# Mutating a minibinder against a Pseudovibrio DUF1330 protein

The target was a DUF1330 domain-containing protein from Pseudovibrio.

Target sequence: MTQEEENTAVYAIVQLSIHDVDRYFNDYSAHLGSISARHGVERIAVSQHPDVIEGTYQKENTLILKFASRAVFDAWYNDPEYQPYKKIRHSVTDPNASTIVVLPAFQG

Starting binder: MYKYDFSEEELKKLRRVFGFGSIMTKEERKKVVDEFKKEYSKEEQIEIGLNYVDWAFEKGMKLAILEAIHMFKDHDKEVYEALKKRYEELKKQ

Predicted structure:
């Protein structure tokens, strides 16, 4: 981990193909408020029906989340309290059509 | 049945009220709901909410409906039950 990576905000781009929306909400997303708050997760953008400008796009949930650093993202993603919920999310999403990618903030 | 086209400004306002409550704390949801309740009568709150649910369902945005219902779960039983009932009715169509 470089000094720059530790001190630079990162954005997680989350694109989820969800095949059981009721379970996704009731058993996963509705439980994340305190965990997200503990790590200072910022919701930058969220849409269940983004405007498709070019191409095709079919995801039930699309998010941009901001973390203070890559280390903060890793602490959230590996939080022991989050792990049972992570497993639930995996069970109700299509792994071949769902992604989480992390980008460093552009310095400008 | 789709009844409502929201303008961009209307959608922005509705997203503030019917936002993604699963990411918010209970306290954050309360603040948003309290502001909404100051602006609208109970009858208006329910009508606006039902129109949002109908619109979201027509667009295939089932998760948005669940998020909207969750915004009111701890803060307004009457709105919560009305939105939940409408969602269950729509799923049976």
């Amino acid at each position: 981990m470089t000094q720059e990576e530790e001190n630079t905000a990162v954005y997680a781009i989350v694109q989820l193909s969800i095949h059981d929306v009721d379970r996704y909400f009731n058993d996963y997303s509705a439980h994340l408020g305190s965990i997200s708050a503990r790590h200072g997760v910022e919701r930058i953008a969220v849409s269940q029906h983004p405007d498709v400008i070019e191409g095709t796009y079919q995801k039930e949930n699309t998010l941009i989340l901001k973390f203070a650093s890559r280390a903060v993202f890793d602490a959230w993603y590996n939080d022991p309290e989050y792990q049972p919920y992570k497993k639930i999310r995996h069970s109700v999403t299509d792994p071949n059509a769902s992604t989480i990618v992390v980008l460093p903030a552009f310095q400008g | 049945m789709y009844k409502y086209d929201f303008s961009e400004e209307e959608l922005k306002k509705l997203r503030r009220v019917f936002g993604f409550g699963s990411i918010m704390t209970k306290e954050e949801r309360k603040k948003v709901v309290d502001e909404f309740k100051k602006e609208y009568s109970k009858e208006e709150q329910i009508e606006i909410g039902l129109n949002y649910v109908d619109w979201a369902f027509e667009k295939g945005m089932k998760l948005a409906i669940l998020e909207a219902i969750h915004m009111f779960k701890d803060h307004d039983k009457e709105v919560y039950e009305a939105l939940k009932k409408r969602y269950e009715e729509l799923k049976k169509q």

All structures and changes in binding came from a computer model's assessment of the interface, not from laboratory measurements.

1. S22N/L66A altered the binder's Ser22, which lay against target Ser29, and its Leu66, which touched target Val21 and Phe25. The modelled interaction got much weaker, and the starting design remained the running best. No reliable binding pose emerged. Alanine may have removed useful hydrophobic surface, or asparagine may have been too large.

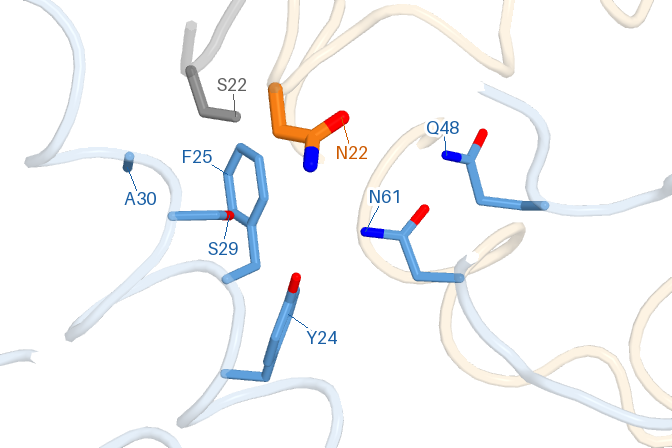
S22N near target Phe25, Ser29 and Ala30, with the old side chain gray, the new one orange and target residues blue. Throughout, dashed lines are the polar contacts of just the one model drawn; a bond that most other predictions lack is treated as absent in the text.

2. E67K reversed the charge of binder Glu67, which rested on target Phe25 from helix 4. Predicted affinity was lower, and the variant was dropped. The binder could not be placed with confidence, though repulsion between lysine and target Arg43 was a possible cause.

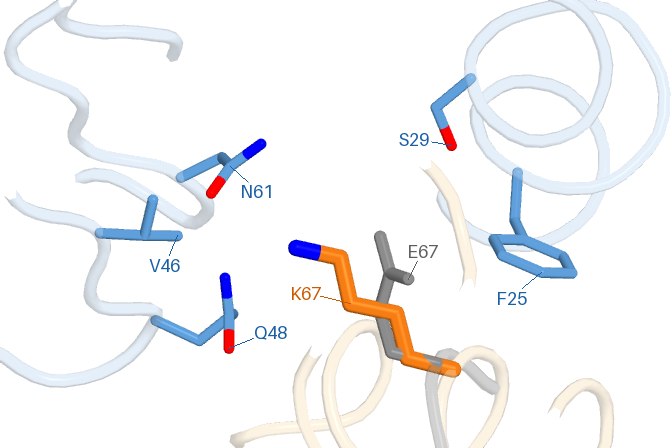
E67K with target Phe25, Val46 and Gln48.

3. I23M/M61E changed binder Ile23 in helix 1, which touched target Arg43, and binder Met61 in a loop, which touched target Gln48 and His49. The modelled interface improved greatly, making this the running best. Met23 reached target Ser36 and Val41 as well as Arg43. Glu61 hydrogen-bonded to target Ser47 and the Gln48 backbone, while the backbone of binder Gly60 bonded to target His49. Both wider packing and the new polar network could have contributed.

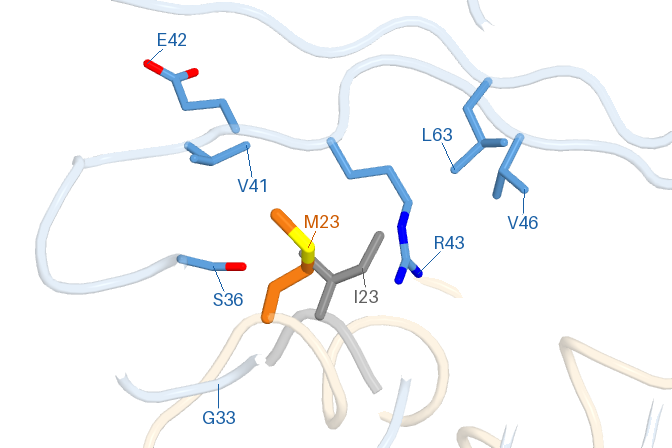
I23M with target Ser36, Val41 and Arg43.

4. E61S shortened the glutamate that bonded to target Ser47 and Gln48. By the score, the variant was inferior to the running best. Serine only grazed target Gln48, and binder Gly60 lost its bond to target His49. Although some contacts appeared elsewhere, serine seemed too short to sustain the loop's hydrogen bonds.

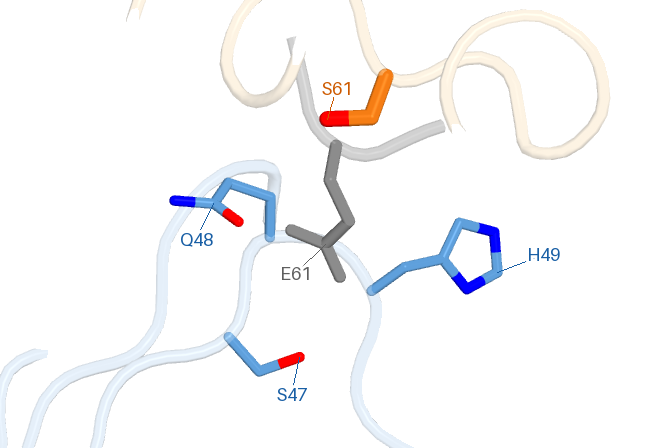
E61S with target Ser47, Gln48 and His49.

5. T25M/E67M replaced binder Thr25, a loop residue against target Ser34, and binder Glu67, which touched target Phe25 and by now formed a salt bridge with Arg43. Predicted affinity was far lower. Met25 met target Ala37 instead, while Met67 stayed on target Phe25 without the salt bridge. Losing that charge pair was a plausible cost, inseparable here from the loop change.

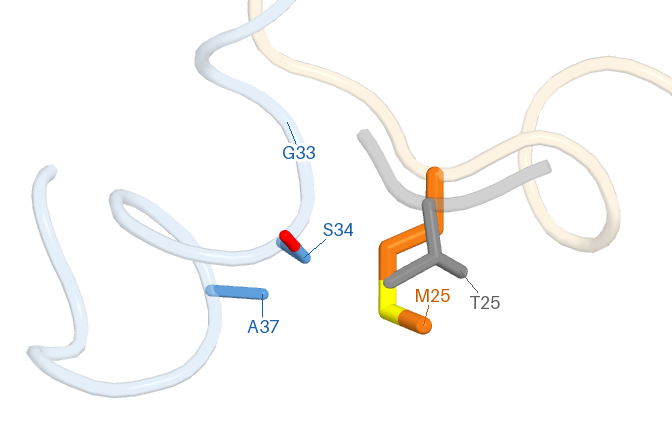
T25M with target Gly33, Ser34 and Ala37.

6. F20G removed an aromatic side chain in the binder's first helix that leaned on target Arg43. The modelled interaction got stronger, and the mutation was carried forward. Gly20 hardly reached the arginine, so no added contact accounted for the gain. Perhaps the ring had crowded a residue that other binder groups also engaged.

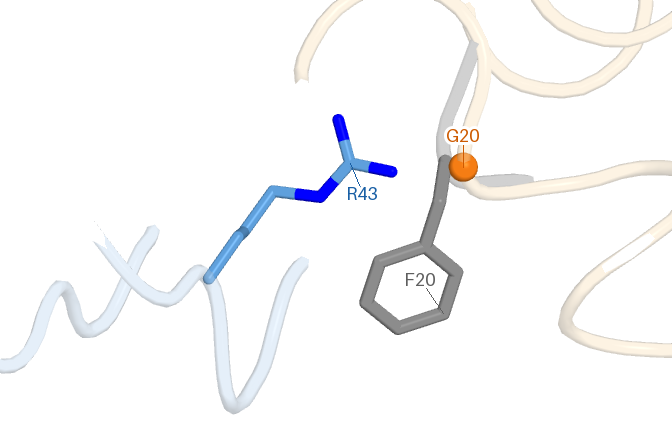
F20G beside target Arg43.

7. K37E/I48L changed binder Lys37 in helix 2 and Ile48 in helix 3, neither in consistent contact with the target. Predicted affinity was essentially unchanged, so the running best stood. The new residues also stayed clear of the target, which probably explained why even a charge reversal was tolerated.

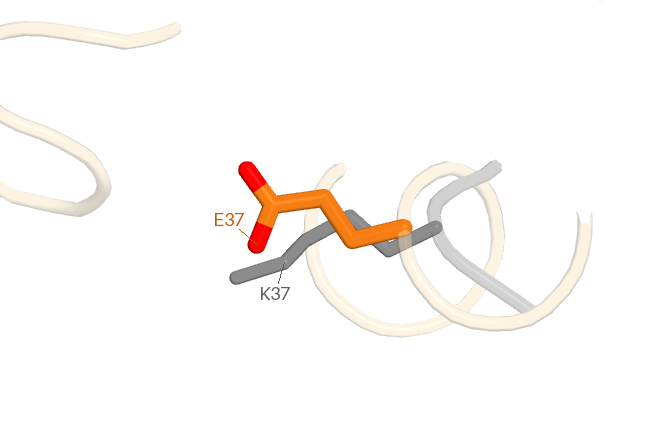
K37E, with no target residue near enough to show.

8. S22H put a ring in place of binder Ser22, which touched target Phe25 and Ser29, hydrogen-bonded to Arg43 and shared a backbone bond with Gly33. The modelled interface deteriorated sharply. Histidine kept the contacts with target Ser29 and Arg43 but lost those with Phe25 and Gly33, suggesting that a small side chain let the two backbones approach.

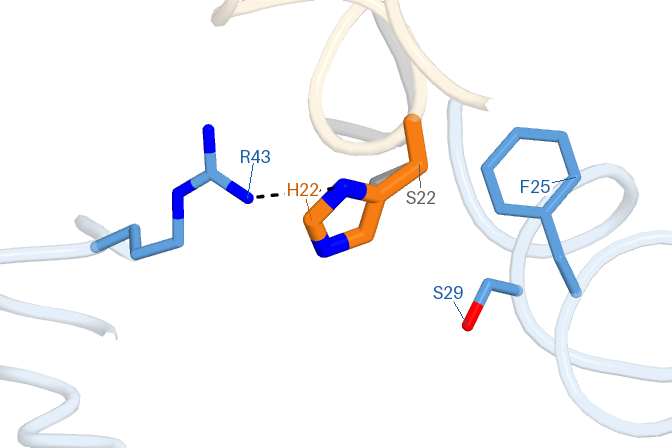
S22H with target Phe25, Ser29 and Arg43.

9. E28R/E61V altered binder Glu28, which brushed target Ala37 from helix 2, and binder Glu61, the partner of target Ser47 and Gln48. This variant was far inferior by the score. The binder shifted, Arg28 found no lasting partner, and Val61 lay against target Gln48 and His49 without hydrogen bonds. Nonpolar contact apparently could not replace the glutamate's bonds, though Arg28 may also have mattered.

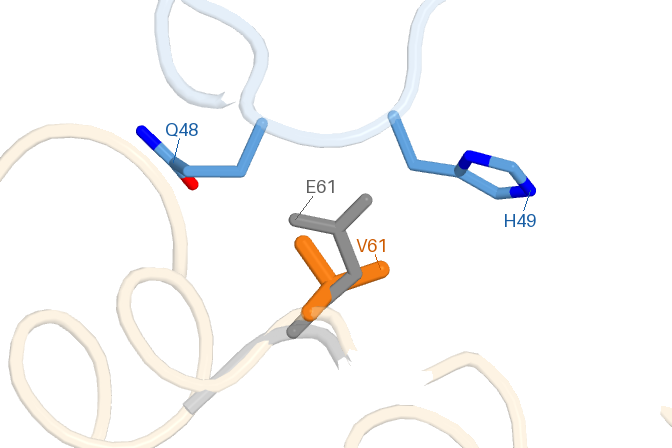
E61V with target Gln48 and His49, the old binder overlaid on the new pose.

10. M24R/L63I changed binder Met24, a loop residue skimming target Gly33 and Ser34, and binder Leu63, nestled among target Val21, Tyr24, Phe25 and Gln48. The modelled interaction held about level, and neither mutation was kept. Arg24 remained peripheral. Ile63 lost target Phe25 but retained the other three and a backbone bond to Gln48, so a similar hydrophobic residue seemed acceptable.

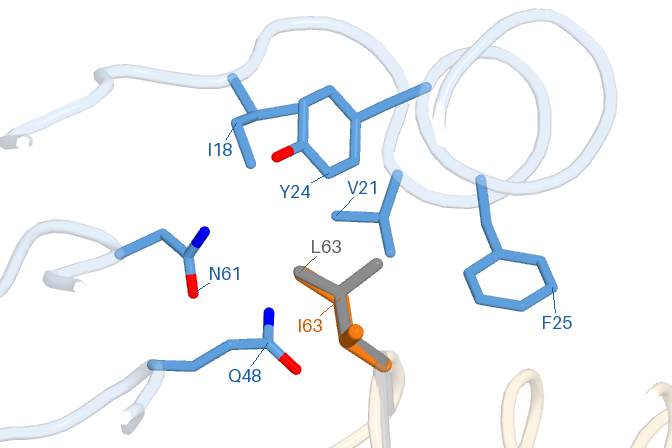
L63I with target Val21, Tyr24, Phe25 and Gln48.

11. K62R/E67L replaced binder Lys62, whose backbone bonded to target Gln48, and binder Glu67, which engaged target Phe25 and Arg43. Predicted affinity came out much lower. Arg62 preserved the backbone bond and Leu67 still touched target Phe25, but the salt bridge vanished, as did binder Glu61's bond to target Ser47. The missing negative charge was again a likely cause.

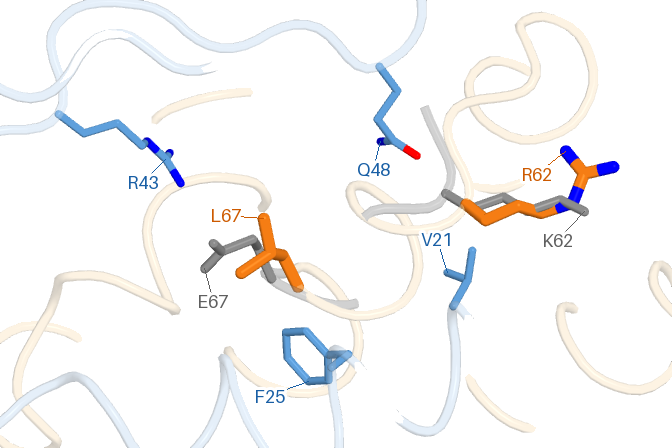
K62R/E67L with target Val21, Phe25, Arg43 and Gln48.

12. E61Y/L63I exchanged binder Glu61, bonded to target Ser47 and Gln48, along with the leucine on target Val21, Tyr24, Phe25 and Gln48. The modelled interaction became far weaker. Tyr61 touched only target His49, and Ile63 met target Tyr24, Gln48 and Asn61. Because L63I had been tolerated in variant 10, suspicion fell mainly on tyrosine and the lost hydrogen bonds.

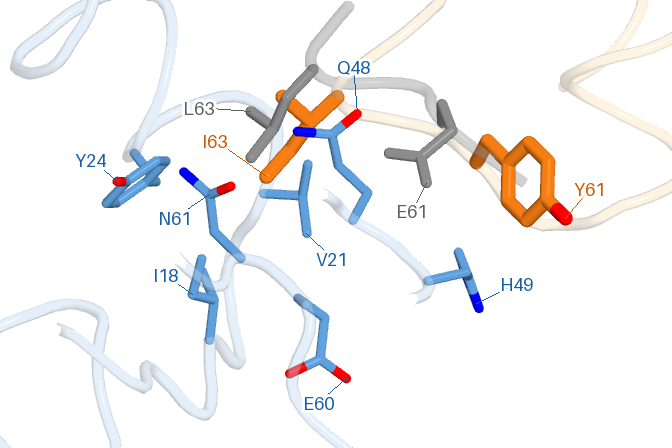
E61Y/L63I with target Tyr24, Gln48, His49 and Asn61.

13. G21A/H75F changed binder Gly21 in helix 1 and His75 in a loop, both lacking persistent target contacts. The variant was superior by the score and became the running best. Neither new residue engaged the target. Binder Tyr87 gained packing against target Asp22, while binder Ser22 lost its bond to target Arg43. These contacts did not explain the gain, though alanine might have steadied the helix.

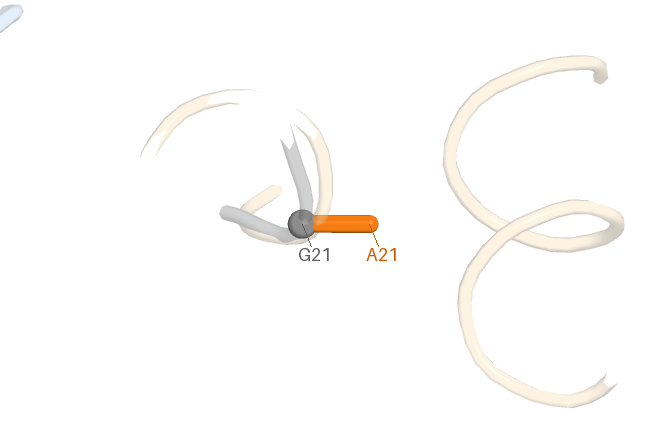
G21A, with no target residue close enough to draw.

14. E61M/L66R restored methionine where binder Glu61 bonded to target Ser47 and Gln48, and replaced binder Leu66, which covered target Val21, Asp22 and Phe25. The modelled interface deteriorated severely, leaving no trustworthy pose. Removing the loop's carboxylate and putting a charge on a largely hydrophobic patch could each have hurt.

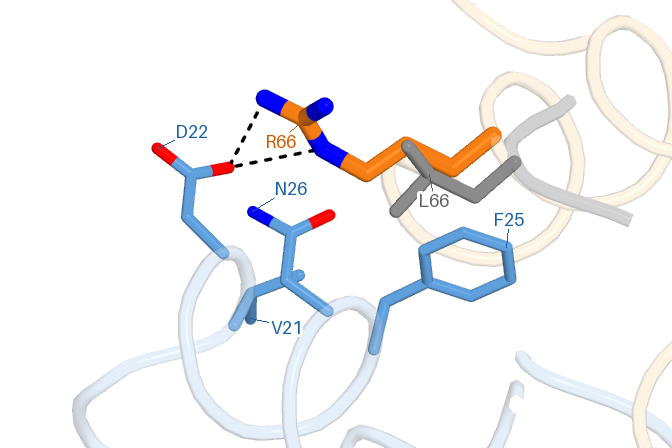
L66R with target Val21, Asp22, Phe25 and Asn26.

15. E61A/K62L altered two binder neighbours, Glu61 against target Ser47 and Gln48, and Lys62 with its backbone bond to target Gln48. Predicted affinity was far below that of the running best. Ala61 merely touched target Gln48, and Leu62 scarcely reached target Val21. Both positions lost their hydrogen bonds, which probably loosened this segment.

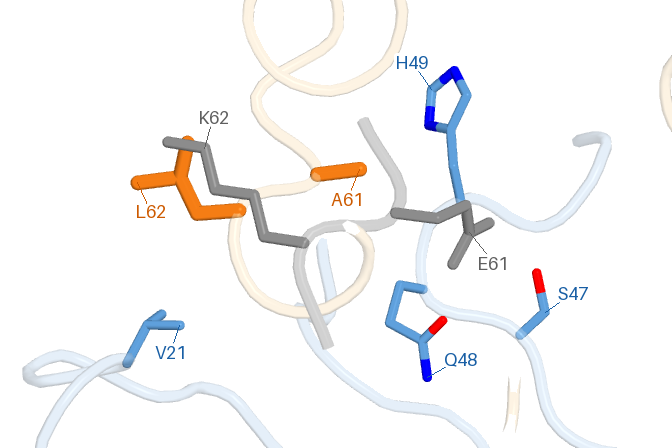
E61A/K62L with target Val21, Ser47, Gln48 and His49.

16. K59E/E67K reversed the charges of binder Lys59, in glancing contact with target His49, and binder Glu67, paired with target Arg43 and resting on Phe25. The result was a much weaker modelled interaction. No dependable pose was found, but repulsion between Lys67 and target Arg43 would fit both this result and variant 2.

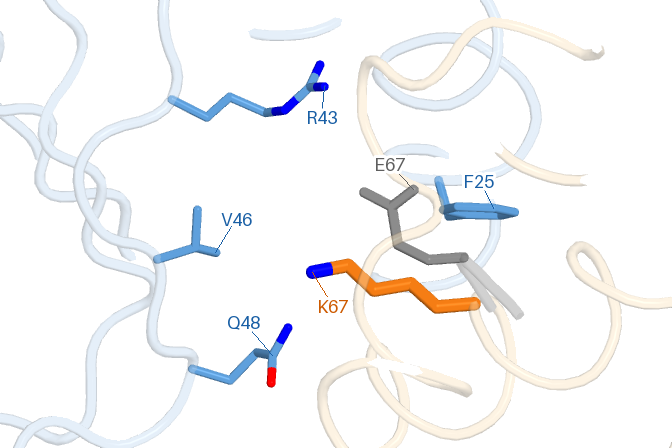
E67K with target Phe25, Arg43, Val46 and Gln48.

17. M23W/E67V replaced binder Met23, lying on target Val41 and Arg43, and binder Glu67, on target Phe25 and Arg43. By the score, this pair was greatly inferior. Trp23 kept only target Arg43, Val67 kept only target Phe25, and binder Gly19 and Ser22 lost their backbone bonds to the target. Tryptophan's bulk may have compounded the loss of the salt bridge.

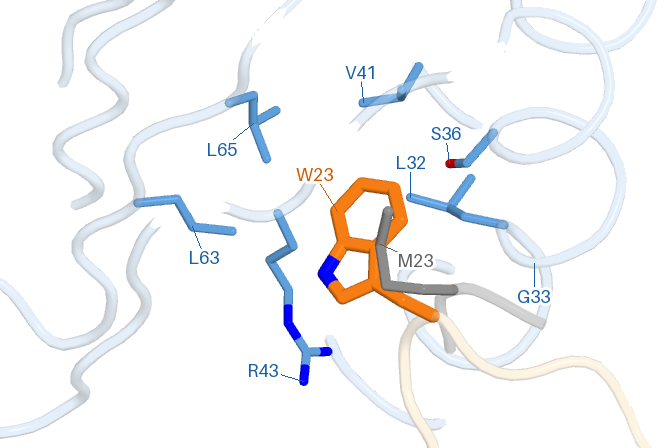
M23W with target Gly33, Ser36, Val41 and Arg43.

18. E61T substituted a short, branched side chain for the binder glutamate bonded to target Ser47 and Gln48. Much lower predicted affinity followed. Thr61 touched target Gln48 and His49 but formed neither bond, and binder Gly19, Met23 and Thr25 each lost a contact. This single mutation suggested that glutamate's reach and carboxylate helped position the wider interface.

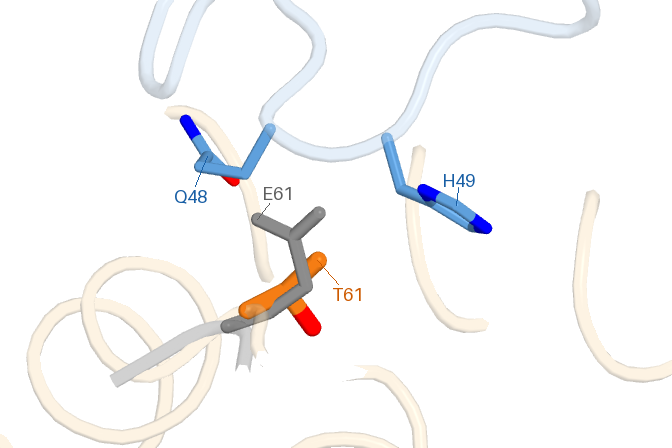
E61T with target Gln48 and His49, the old binder overlaid on the new pose.

19. T25A/L63D changed binder Thr25, against target Ser34, and binder Leu63, among target Val21, Tyr24, Phe25 and Gln48. The modelled interface deteriorated greatly. Ala25 kept its contact, but Asp63 lost target Val21 and Phe25, and binder Leu66 and Tyr87 let go of target Asp22. Placing a charge on hydrophobic surface was the likelier problem.

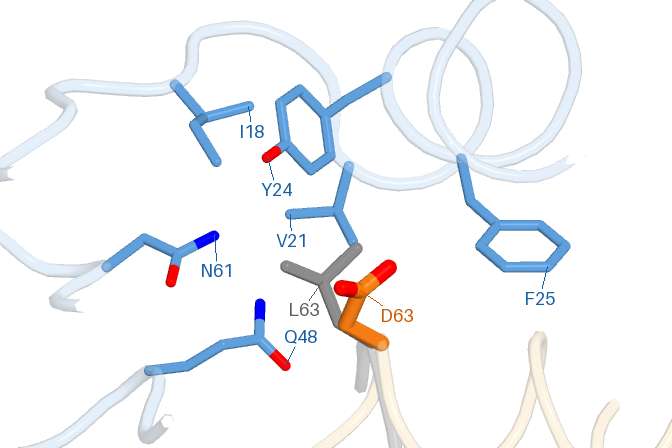
L63D with target Val21, Tyr24, Phe25 and Gln48.

The overall best was variant 13, which carried F20G/G21A/I23M/M61E/H75F and had far higher predicted affinity than the start.

Final binder: MYKYDFSEEELKKLRRVFGGASMMTKEERKKVVDEFKKEYSKEEQIEIGLNYVDWAFEKGEKLAILEAIHMFKDFDKEVYEALKKRYEELKKQ

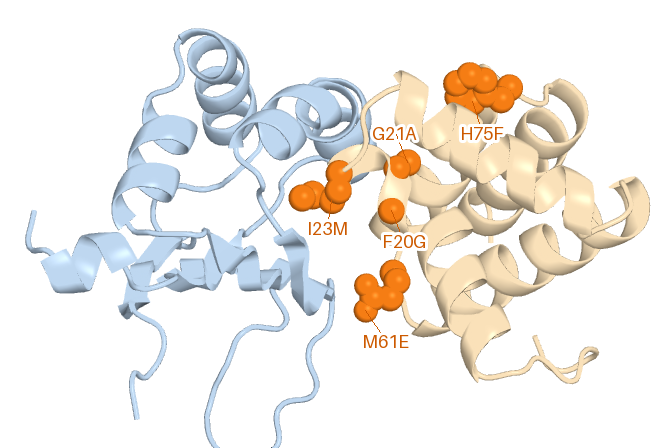
The final complex, with the target pale blue, the binder pale orange and side chains that differ from the start as orange spheres.

The predictions favored a hydrophobic centre supported by two glutamates. Binder Leu63 and Leu66 covered the target patch around Val21 and Phe25, with isoleucine apparently acceptable at 63. Binder Glu61 bonded to target Ser47 and Gln48, while the adjacent binder backbone engaged target Gln48 and His49. Binder Glu67 paired with target Arg43, and every variant replacing either glutamate was inferior by the score.

In the binder's first helix, the predictions favored small residues, Gly20 and Ser22, beside a flexible Met23 reaching target Val41. Binder Tyr87 and Lys91 contacted target Asp22 but were never varied, and G21A/H75F was tested only as a pair. The modelling argued against bulk at binder positions 20 and 22 and short substitutes at 61. Largely on the evidence of double mutations, it also disfavored charge at 63 or 66 and neutral or positive side chains at 67.